Our target is a bacterial YdhG-like domain-containing protein: MAQEVDDWMATYDNPMKETVQAMREVILAADPRISECIKWSAPTFTYKGNMASFFPKSKKHASLMFHTGAAIPGDFPSLEGDGKEARTLKVASLEDLAAKRDEVEAITRAWCDSRDGA

Our starting binder is an antibody Fv, with a heavy and a light chain: VH: EVQLVQSGAEVKKPGSSVKVSCKASGGSFYLSEISWVRQAPGQGLEWMGAINPLFDIINYAQKFQGRVTITADESTSTAYMELSSLRSEDTAVYYCARESGLLDAGPYWGQGTLVTVSS VL: NFMLTQPHSVSESPGKTVTISCTRSSGKIENYLVQWYQQRPGSAPTTVIYETYKRASGVPDRFSGSIDSSSNSASLTISGLKTEDEADYYCQSLDTVIHVYIFGGGTKLTVL

Computed backbone of the complex, before any changes:
């Protein structure tokens, strides 16, 4: 579904657009099992379920909501939140992405690995 | 179980407004997109608009822009669709449909609400 | 904007297989998600297929979704037809640029 996400990105008017695009690229490169689409008017990453969606109106961060982030195995300090299900990853800039790149990749692989065990 | 229960049938006069409710039970209302779809007698399905409260996104079909208002109340797990300046051609069954990122299961539909616009 | 075009009606005998098409007017259909809904007479729609290929909860495995790139169409295939499958079927996709959902015109399936 790369074309539909490209189409969405082309009209995306947000100061975080560049960082959102960079995060998208990191996630897609992290694991070939990941797919992307537009769901709920937002770029969404999937593998055997909904992994994460961008918050489209976030202006201070490129923010990903991991729908069941609490269930992703591993210790990921950048996954924020204390709710039962969801977690949020916030990336403030390209520099912040570079600092968090290994963690974003590890989260993505951990999601895919956990779904294959299901 | 995820269920959507809509408010009861209404009879309205032209020029008035109607507000239909859609209450979600089972599962979290959080992380939901709620769409409103209508069906005039003998006709197909027509999408009116949708709300995603978490992402703070509301979208309307161009045909209804300016006449429809979609809102949600997270504390009661209820979405609302209000259609103003009613005409006889607005006579239809109005459905809500809900999809949640937590449930990899596609949309669930409400039972429908008949709105009849007649003088 | 795009349109989704469905045949007005299809019919087939119990036990046989039917395919309902949904042709997209612009953009390659394989690049977008397609939903299929069933509406029995007098009832609300129910989801049959979401995300092009996935069966909704409780939908029998005789229902399947597919893509035909050469005709730029999605298809709902129902094998082992039963009289209870007699319904209207609608396809749907999201227009990701203007953020609106588009329905096909619907197909009446008659099981003879």
């Amino acid at each position: 579904m790369a074309q539909e996400v490209d189409d969405w990105m082309a009209t995306y008017d947000n100061p975080m657009k560049e960082t959102v695009q960079a995060m998208r690229e990191v996630i897609l490169a992290a694991d070939p099992r990941i797919s992307e689409c537009i769901k709920w008017s937002a770029p969404t990453f999937t593998y055997k379920g909904n992994m994460a969606s961008f918050f489209p109106k976030s202006k201070k961060h490129a923010s990903l909501m991991f729908h069941t982030g609490a269930a992703i195995p591993g210790d990921f300090p950048s996954l924020e939140g204390d709710g039962k299900e969801a977690r949020t990853l916030k990336v403030a800039s390209l520099e912040d992405l570079a600092a968090k790149r290994d963690e974003v990749e590890a989260i993505t692989r951990a999601w895919c690995d956990s779904r294959d065990g299901a | 179980e995820v269920q959507l229960v809509q408010s009861g049938a209404e009879v309205k006069k032209p020029g008035s407004s109607v507000k239909v409710s859609c209450k979600a039970s089972g599962g979290s209302f959080y992380l939901s997109e709620i769409s409103w779809v209508r069906q005039a007698p003998g006709q197909g399905l027509e999408w009116m608009g949708a709300i995603n409260p978490l992402f703070d996104i509301i979208n309307y079909a161009q045909k209804f822009q300016g006449r429809v208002t979609i809102t949600a109340d997270e504390s009661t797990s209820t979405a609302y669709m209000e259609l103003s300046s009613l005409r006889s051609e607005d006579t239809a069954v109005y459905y809500c449909a809900r999809e949640s990122g937590l449930l990899d299961a596609g949309p669930y539909w409400g039972q429908g609400t008949l709105v009849t616009v007649s003088s | 904007n795009f349109m989704l075009t469905q045949p007005h009606s299809v019919s087939e005998s119990p036990g046989k297989t039917v395919t309902i098409s949904c042709t997209r007017s612009s953009g390659k259909i394989e690049n977008y998600l397609v939903q299929w809904y069933q509406q029995r007479p007098g009832s609300a729609p129910t989801t049959v297929i979401y995300e092009t290929y996935k069966r909704a909860s409780g939908v029998p495995d005789r229902f399947s979704g597919s893509i035909d790139s050469s005709s730029n169409s999605a298809s709902l295939t129902i094998s082992g037809l039963k009289t209870e499958d007699e319904a209207d079927y609608y396809c749907q996709s999201l227009d990701t640029v203007i953020h609106v959902y588009i329905f096909g015109g619907g197909t009446k399936l008659t099981v003879l």

Let's look at the site. The heavy chain covers a largely hydrophobic patch around target W40, F55, P56 and M65. The light chain meets the target's N-terminal helix and a strand carrying I38 and K39. Residues are numbered sequentially along each chain, not by an antibody scheme. Every structure and binding verdict here comes from computation rather than experiment.

## Candidate 1

We begin in CDR-H3 with heavy G101->M. The glycine offers only a backbone hydrogen bond to target N50. In the prediction, this edit appears to boost binding, so we carry it forward. Methionine keeps that bond and reaches target W40, M65 and H67, probably filling space that glycine leaves empty.

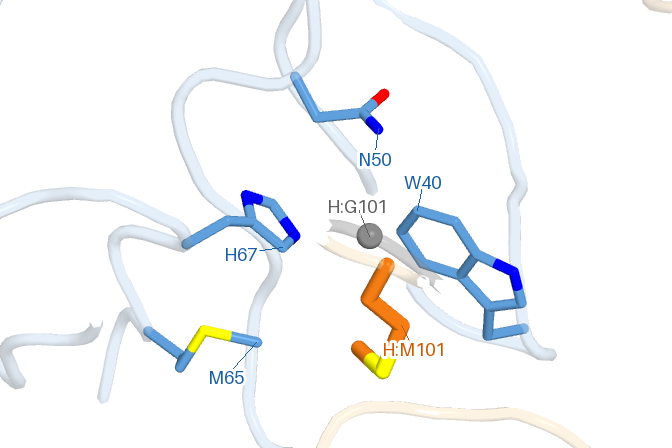
Heavy G101->M, with the old residue in gray, the new in orange, and target W40, N50, M65 and H67 in blue. These views use one predicted model apiece and draw its polar contacts as dashes; the text follows the consensus of the predictions, so the two can differ.

## Candidate 2

Next comes heavy D56->S/light E51->R. The aspartate's backbone bonds to target K57, while the glutamate forms a salt bridge with target K39. Against the best design so far, this variant loses heavily on predicted affinity. Serine preserves the backbone bond, but arginine puts a positive charge beside the lysine's own. Repulsion is the likely problem, though neither edit is tested alone.

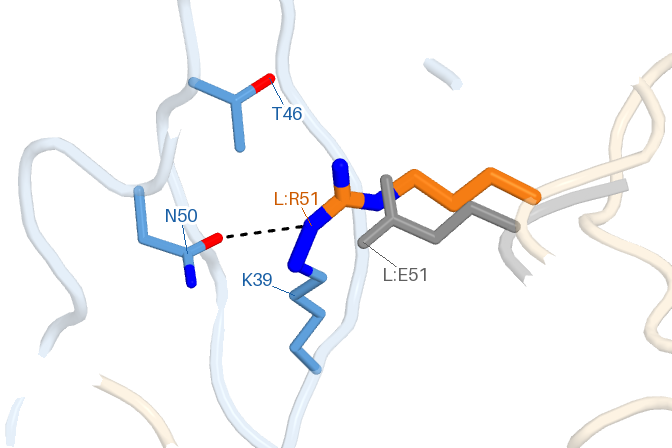
Light E51->R beside target K39, T46 and N50.

## Candidate 3

Now take heavy S28->M/L102->Y. The serine hydrogen-bonds to target E85, and the leucine rests against target H67 and E85. The computed verdict is an equivalent binder, so neither edit stays. Methionine trades the hydrogen bond for contact with target K84 and E85, and tyrosine adds target T68. Extra bulk against these polar residues may be worth little.

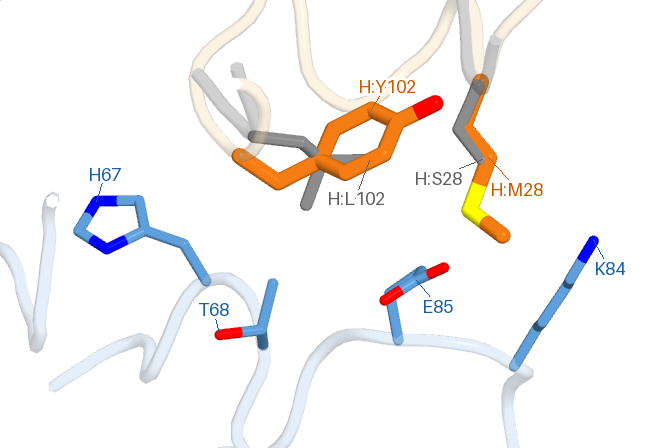
Heavy S28->M/L102->Y with target H67, T68, K84 and E85.

## Candidate 4

Heavy E33->W replaces a CDR-H1 glutamate lying against target W40. According to the model, this probably lowers affinity. The new ring still meets W40, but heavy E99 loses a hydrogen bond to that residue, and CDR-H2 loses some packing. Tryptophan may be crowding its neighbours.

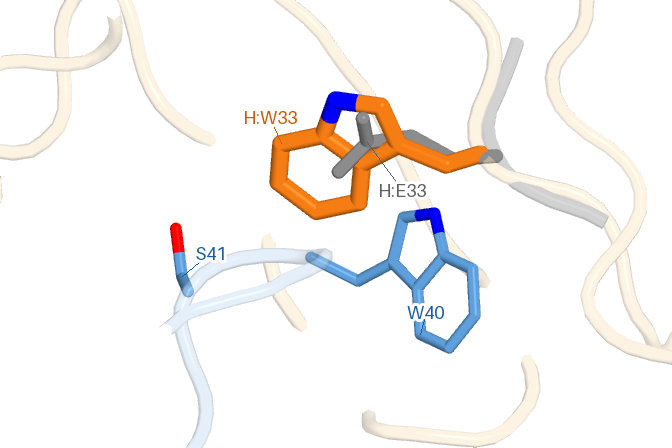
Heavy E33->W near target W40 and S41.

## Candidate 5

What about heavy E33->Y/L102->A? The glutamate touches target W40, and the leucine target H67 and E85. This variant is predicted to bind about as well as the best design so far, which we retain. Tyrosine maintains the W40 contact, while alanine scarcely reaches the target. New hydrogen bonds, from heavy Y30 to target A86 and heavy L103 to target N50, may compensate.

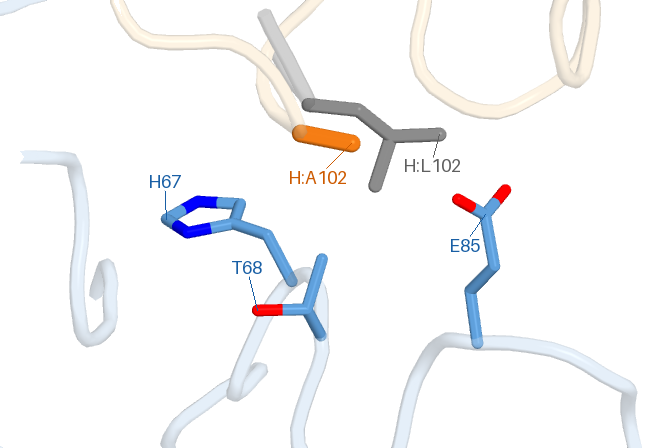
Heavy L102->A with target H67, T68 and E85.

## Candidate 6

Over in CDR-L1, light N31->H changes a residue that leans on target Q3. The binder's modelled hold is essentially unchanged, and we keep asparagine. Histidine makes the same contact, which suggests that its ring adds nothing useful here.

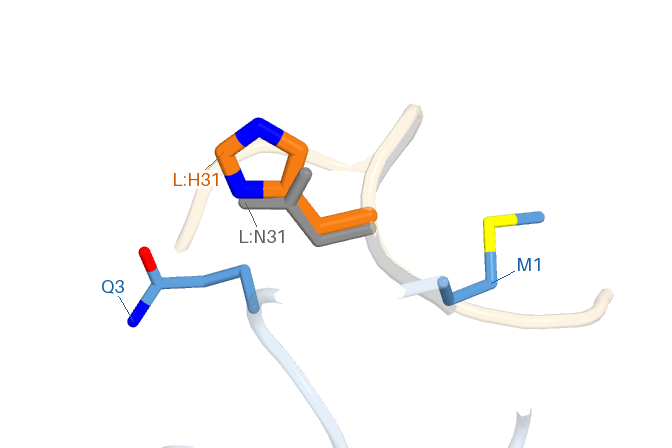
Light N31->H beside target M1 and Q3.

## Candidate 7

Heavy M101->A shortens the side chain that meets target W40, M65 and H67. In the calculation, this appears to compromise binding. Alanine retains W40, H67 and the backbone bond to target N50, but misses M65, and heavy E99 loses its hydrogen bond to W40. Like glycine, alanine seems too small for the space.

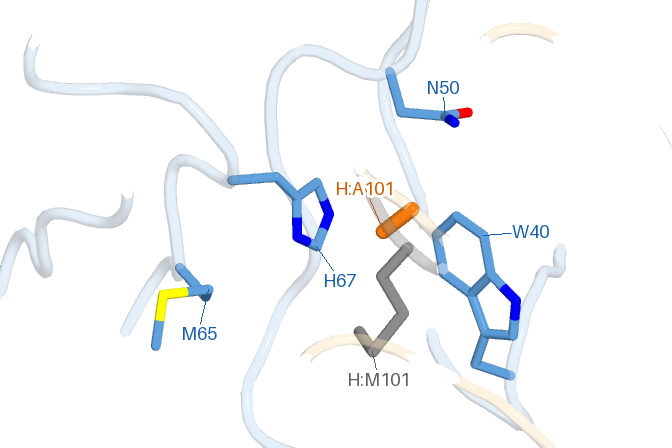
Heavy M101->A among target W40, N50, M65 and H67.

## Candidate 8

Consider heavy L54->Y/M101->I. The leucine, in CDR-H2, contacts target F55 and M65, and the methionine contacts target W40, N50, M65 and H67. Against the best design so far, the pair loses on computed affinity. Tyrosine keeps leucine's partners, but isoleucine gives up H67 and the backbone bond to N50. Its branched shape may fit less well than flexible methionine, although tyrosine could share the blame.

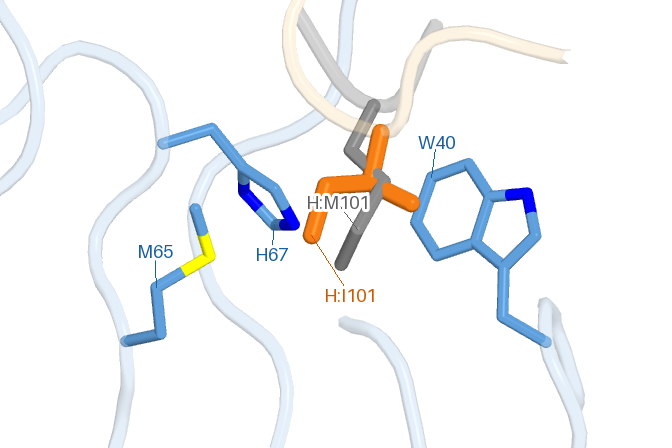
Heavy M101->I with target W40, M65 and H67.

## Candidate 9

Here we have heavy N52->I/L102->Y. The asparagine, in CDR-H2, only grazes target W40, and the leucine sits against target H67 and E85. The predicted verdict is an improved binder, and both edits go forward. Isoleucine settles against W40, while tyrosine adds target T68. Hydrophobic contact with the tryptophan is a plausible explanation, since the earlier pair containing this tyrosine only ties, but isoleucine is not tested alone.

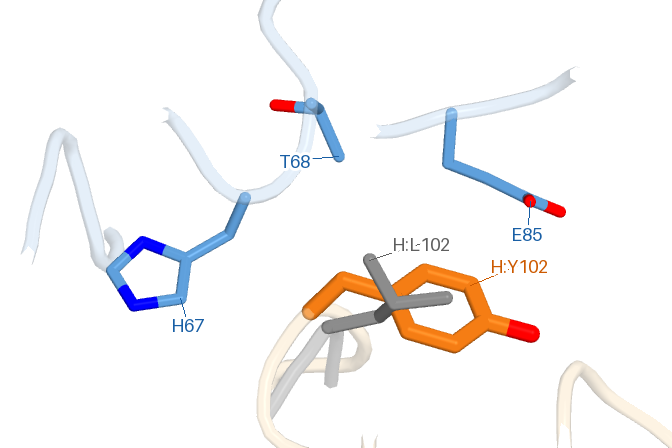
Heavy L102->Y beside target H67, T68 and E85.

## Candidate 10

Heavy E33->M/I52->R changes two residues that both touch target W40. By the model's account, this probably lowers affinity a great deal. Both replacements still contact W40, and arginine even hydrogen-bonds to its backbone. However, heavy F55 loses contact with target W40 and S53. A long, charged side chain may disturb this hydrophobic cluster, though we cannot separate the edits.

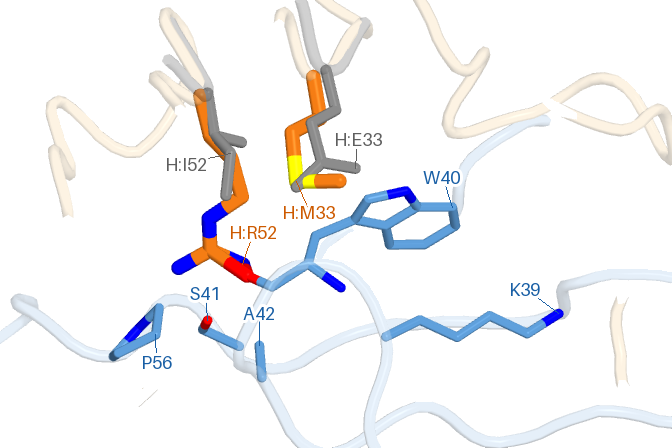
Heavy E33->M/I52->R with target K39, W40, S41, A42 and P56.

## Candidate 11

Staying in CDR-H2, heavy F55->L replaces a ring that spans target W40, S53, F54, F55 and P56. This variant is predicted to be a far worse binder than the best design so far. Leucine reaches only target F55 and P56. Being hydrophobic is apparently not enough, and the patch seems to need the ring's broad, flat face.

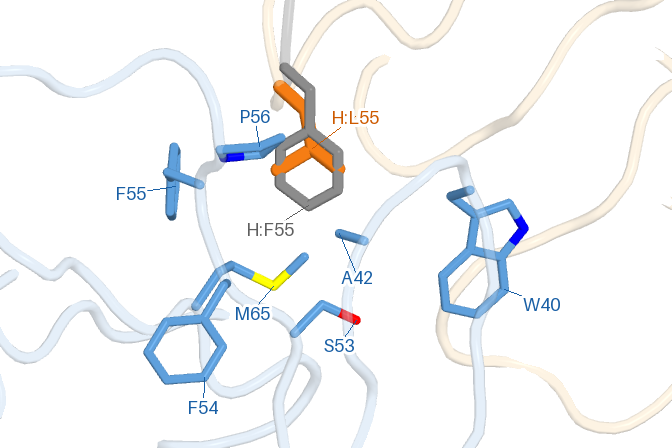
Heavy F55->L among target W40, S53, F54, F55 and P56.

## Candidate 12

Now we come to heavy E33->Y/I57->Q. The glutamate meets target W40, and the isoleucine lies against target S41 and P56. The binder's computed hold is much weaker. Tyrosine keeps the W40 contact, but glutamine hardly engages either of isoleucine's partners. Because the same tyrosine is tolerated in an earlier pair, suspicion falls on lost nonpolar packing at heavy 57, without proof.

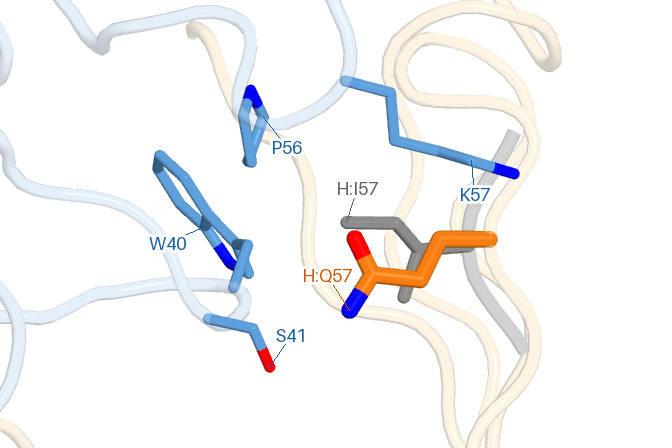
Heavy I57->Q near target W40, S41, P56 and K57.

## Candidate 13

Heavy L54->V/light L94->F alters both chains. The heavy leucine contacts target F55 and M65, while the light one, in CDR-L3, just brushes target I38. In the prediction, the pair appears to boost binding, and we keep both. Valine holds the same partners, while phenylalanine rests on target I38 and S41. Light Y32 also regains a hydrogen bond to target D7. The ring may fill a gap, but either edit could contribute.

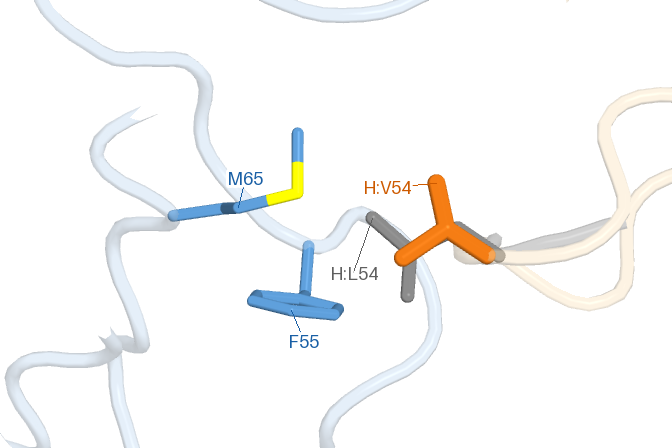
Heavy L54->V with target F55 and M65.

## Candidate 14

Heavy Y102->L restores leucine where tyrosine touches target H67, T68 and E85. Against the best design so far, it roughly ties on predicted affinity, so tyrosine stays. Leucine keeps H67 and E85, making the T68 contact look dispensable. That also points to heavy I52 as the likelier source of the gain in candidate 9.

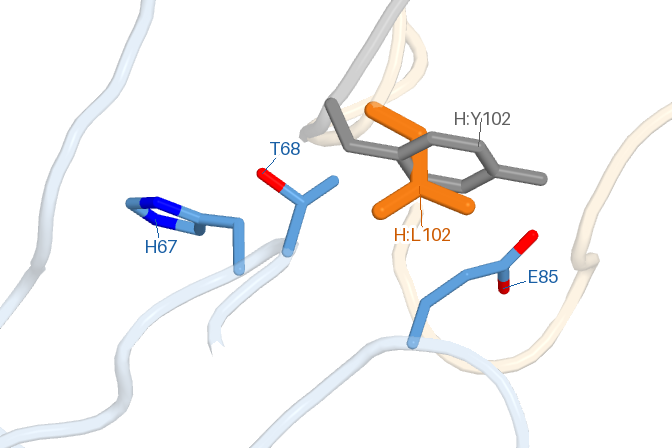
Heavy Y102->L beside target H67, T68 and E85.

## The design and its target

The overall best is candidate 13, carrying heavy N52->I/L54->V/G101->M/L102->Y and light L94->F. It is predicted to bind far better than the start, with a confidently modelled interface.

Here is its sequence: VH: EVQLVQSGAEVKKPGSSVKVSCKASGGSFYLSEISWVRQAPGQGLEWMGAIIPVFDIINYAQKFQGRVTITADESTSTAYMELSSLRSEDTAVYYCARESMYLDAGPYWGQGTLVTVSS VL: NFMLTQPHSVSESPGKTVTISCTRSSGKIENYLVQWYQQRPGSAPTTVIYETYKRASGVPDRFSGSIDSSSNSASLTISGLKTEDEADYYCQSFDTVIHVYIFGGGTKLTVL

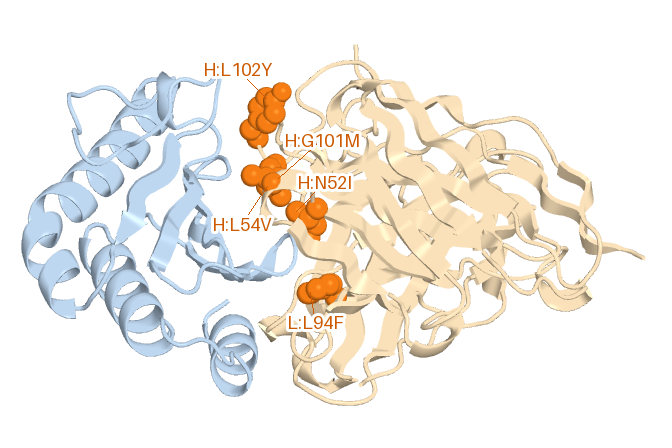
The whole final complex, with the target in pale blue, the binder in pale orange, and side chains that differ from the start as orange spheres.

So what does this target want? The predictions favor well-fitted hydrophobic packing around target W40, F55, P56 and M65. The clearest preferences are an aromatic ring at heavy 55 and a long, flexible methionine at heavy 101. Paired edits suggest isoleucines at heavy 52 and 57, a compact nonpolar residue at heavy 54, phenylalanine at light 94, and an acid at light 51 facing target K39. Heavy 102 and light 31 look more forgiving.

The predictions argue against shrinking heavy 55 or 101 and against tryptophan at heavy 33. More tentatively, they disfavor arginine at heavy 52, a polar side chain at heavy 57, and a positive charge at light 51.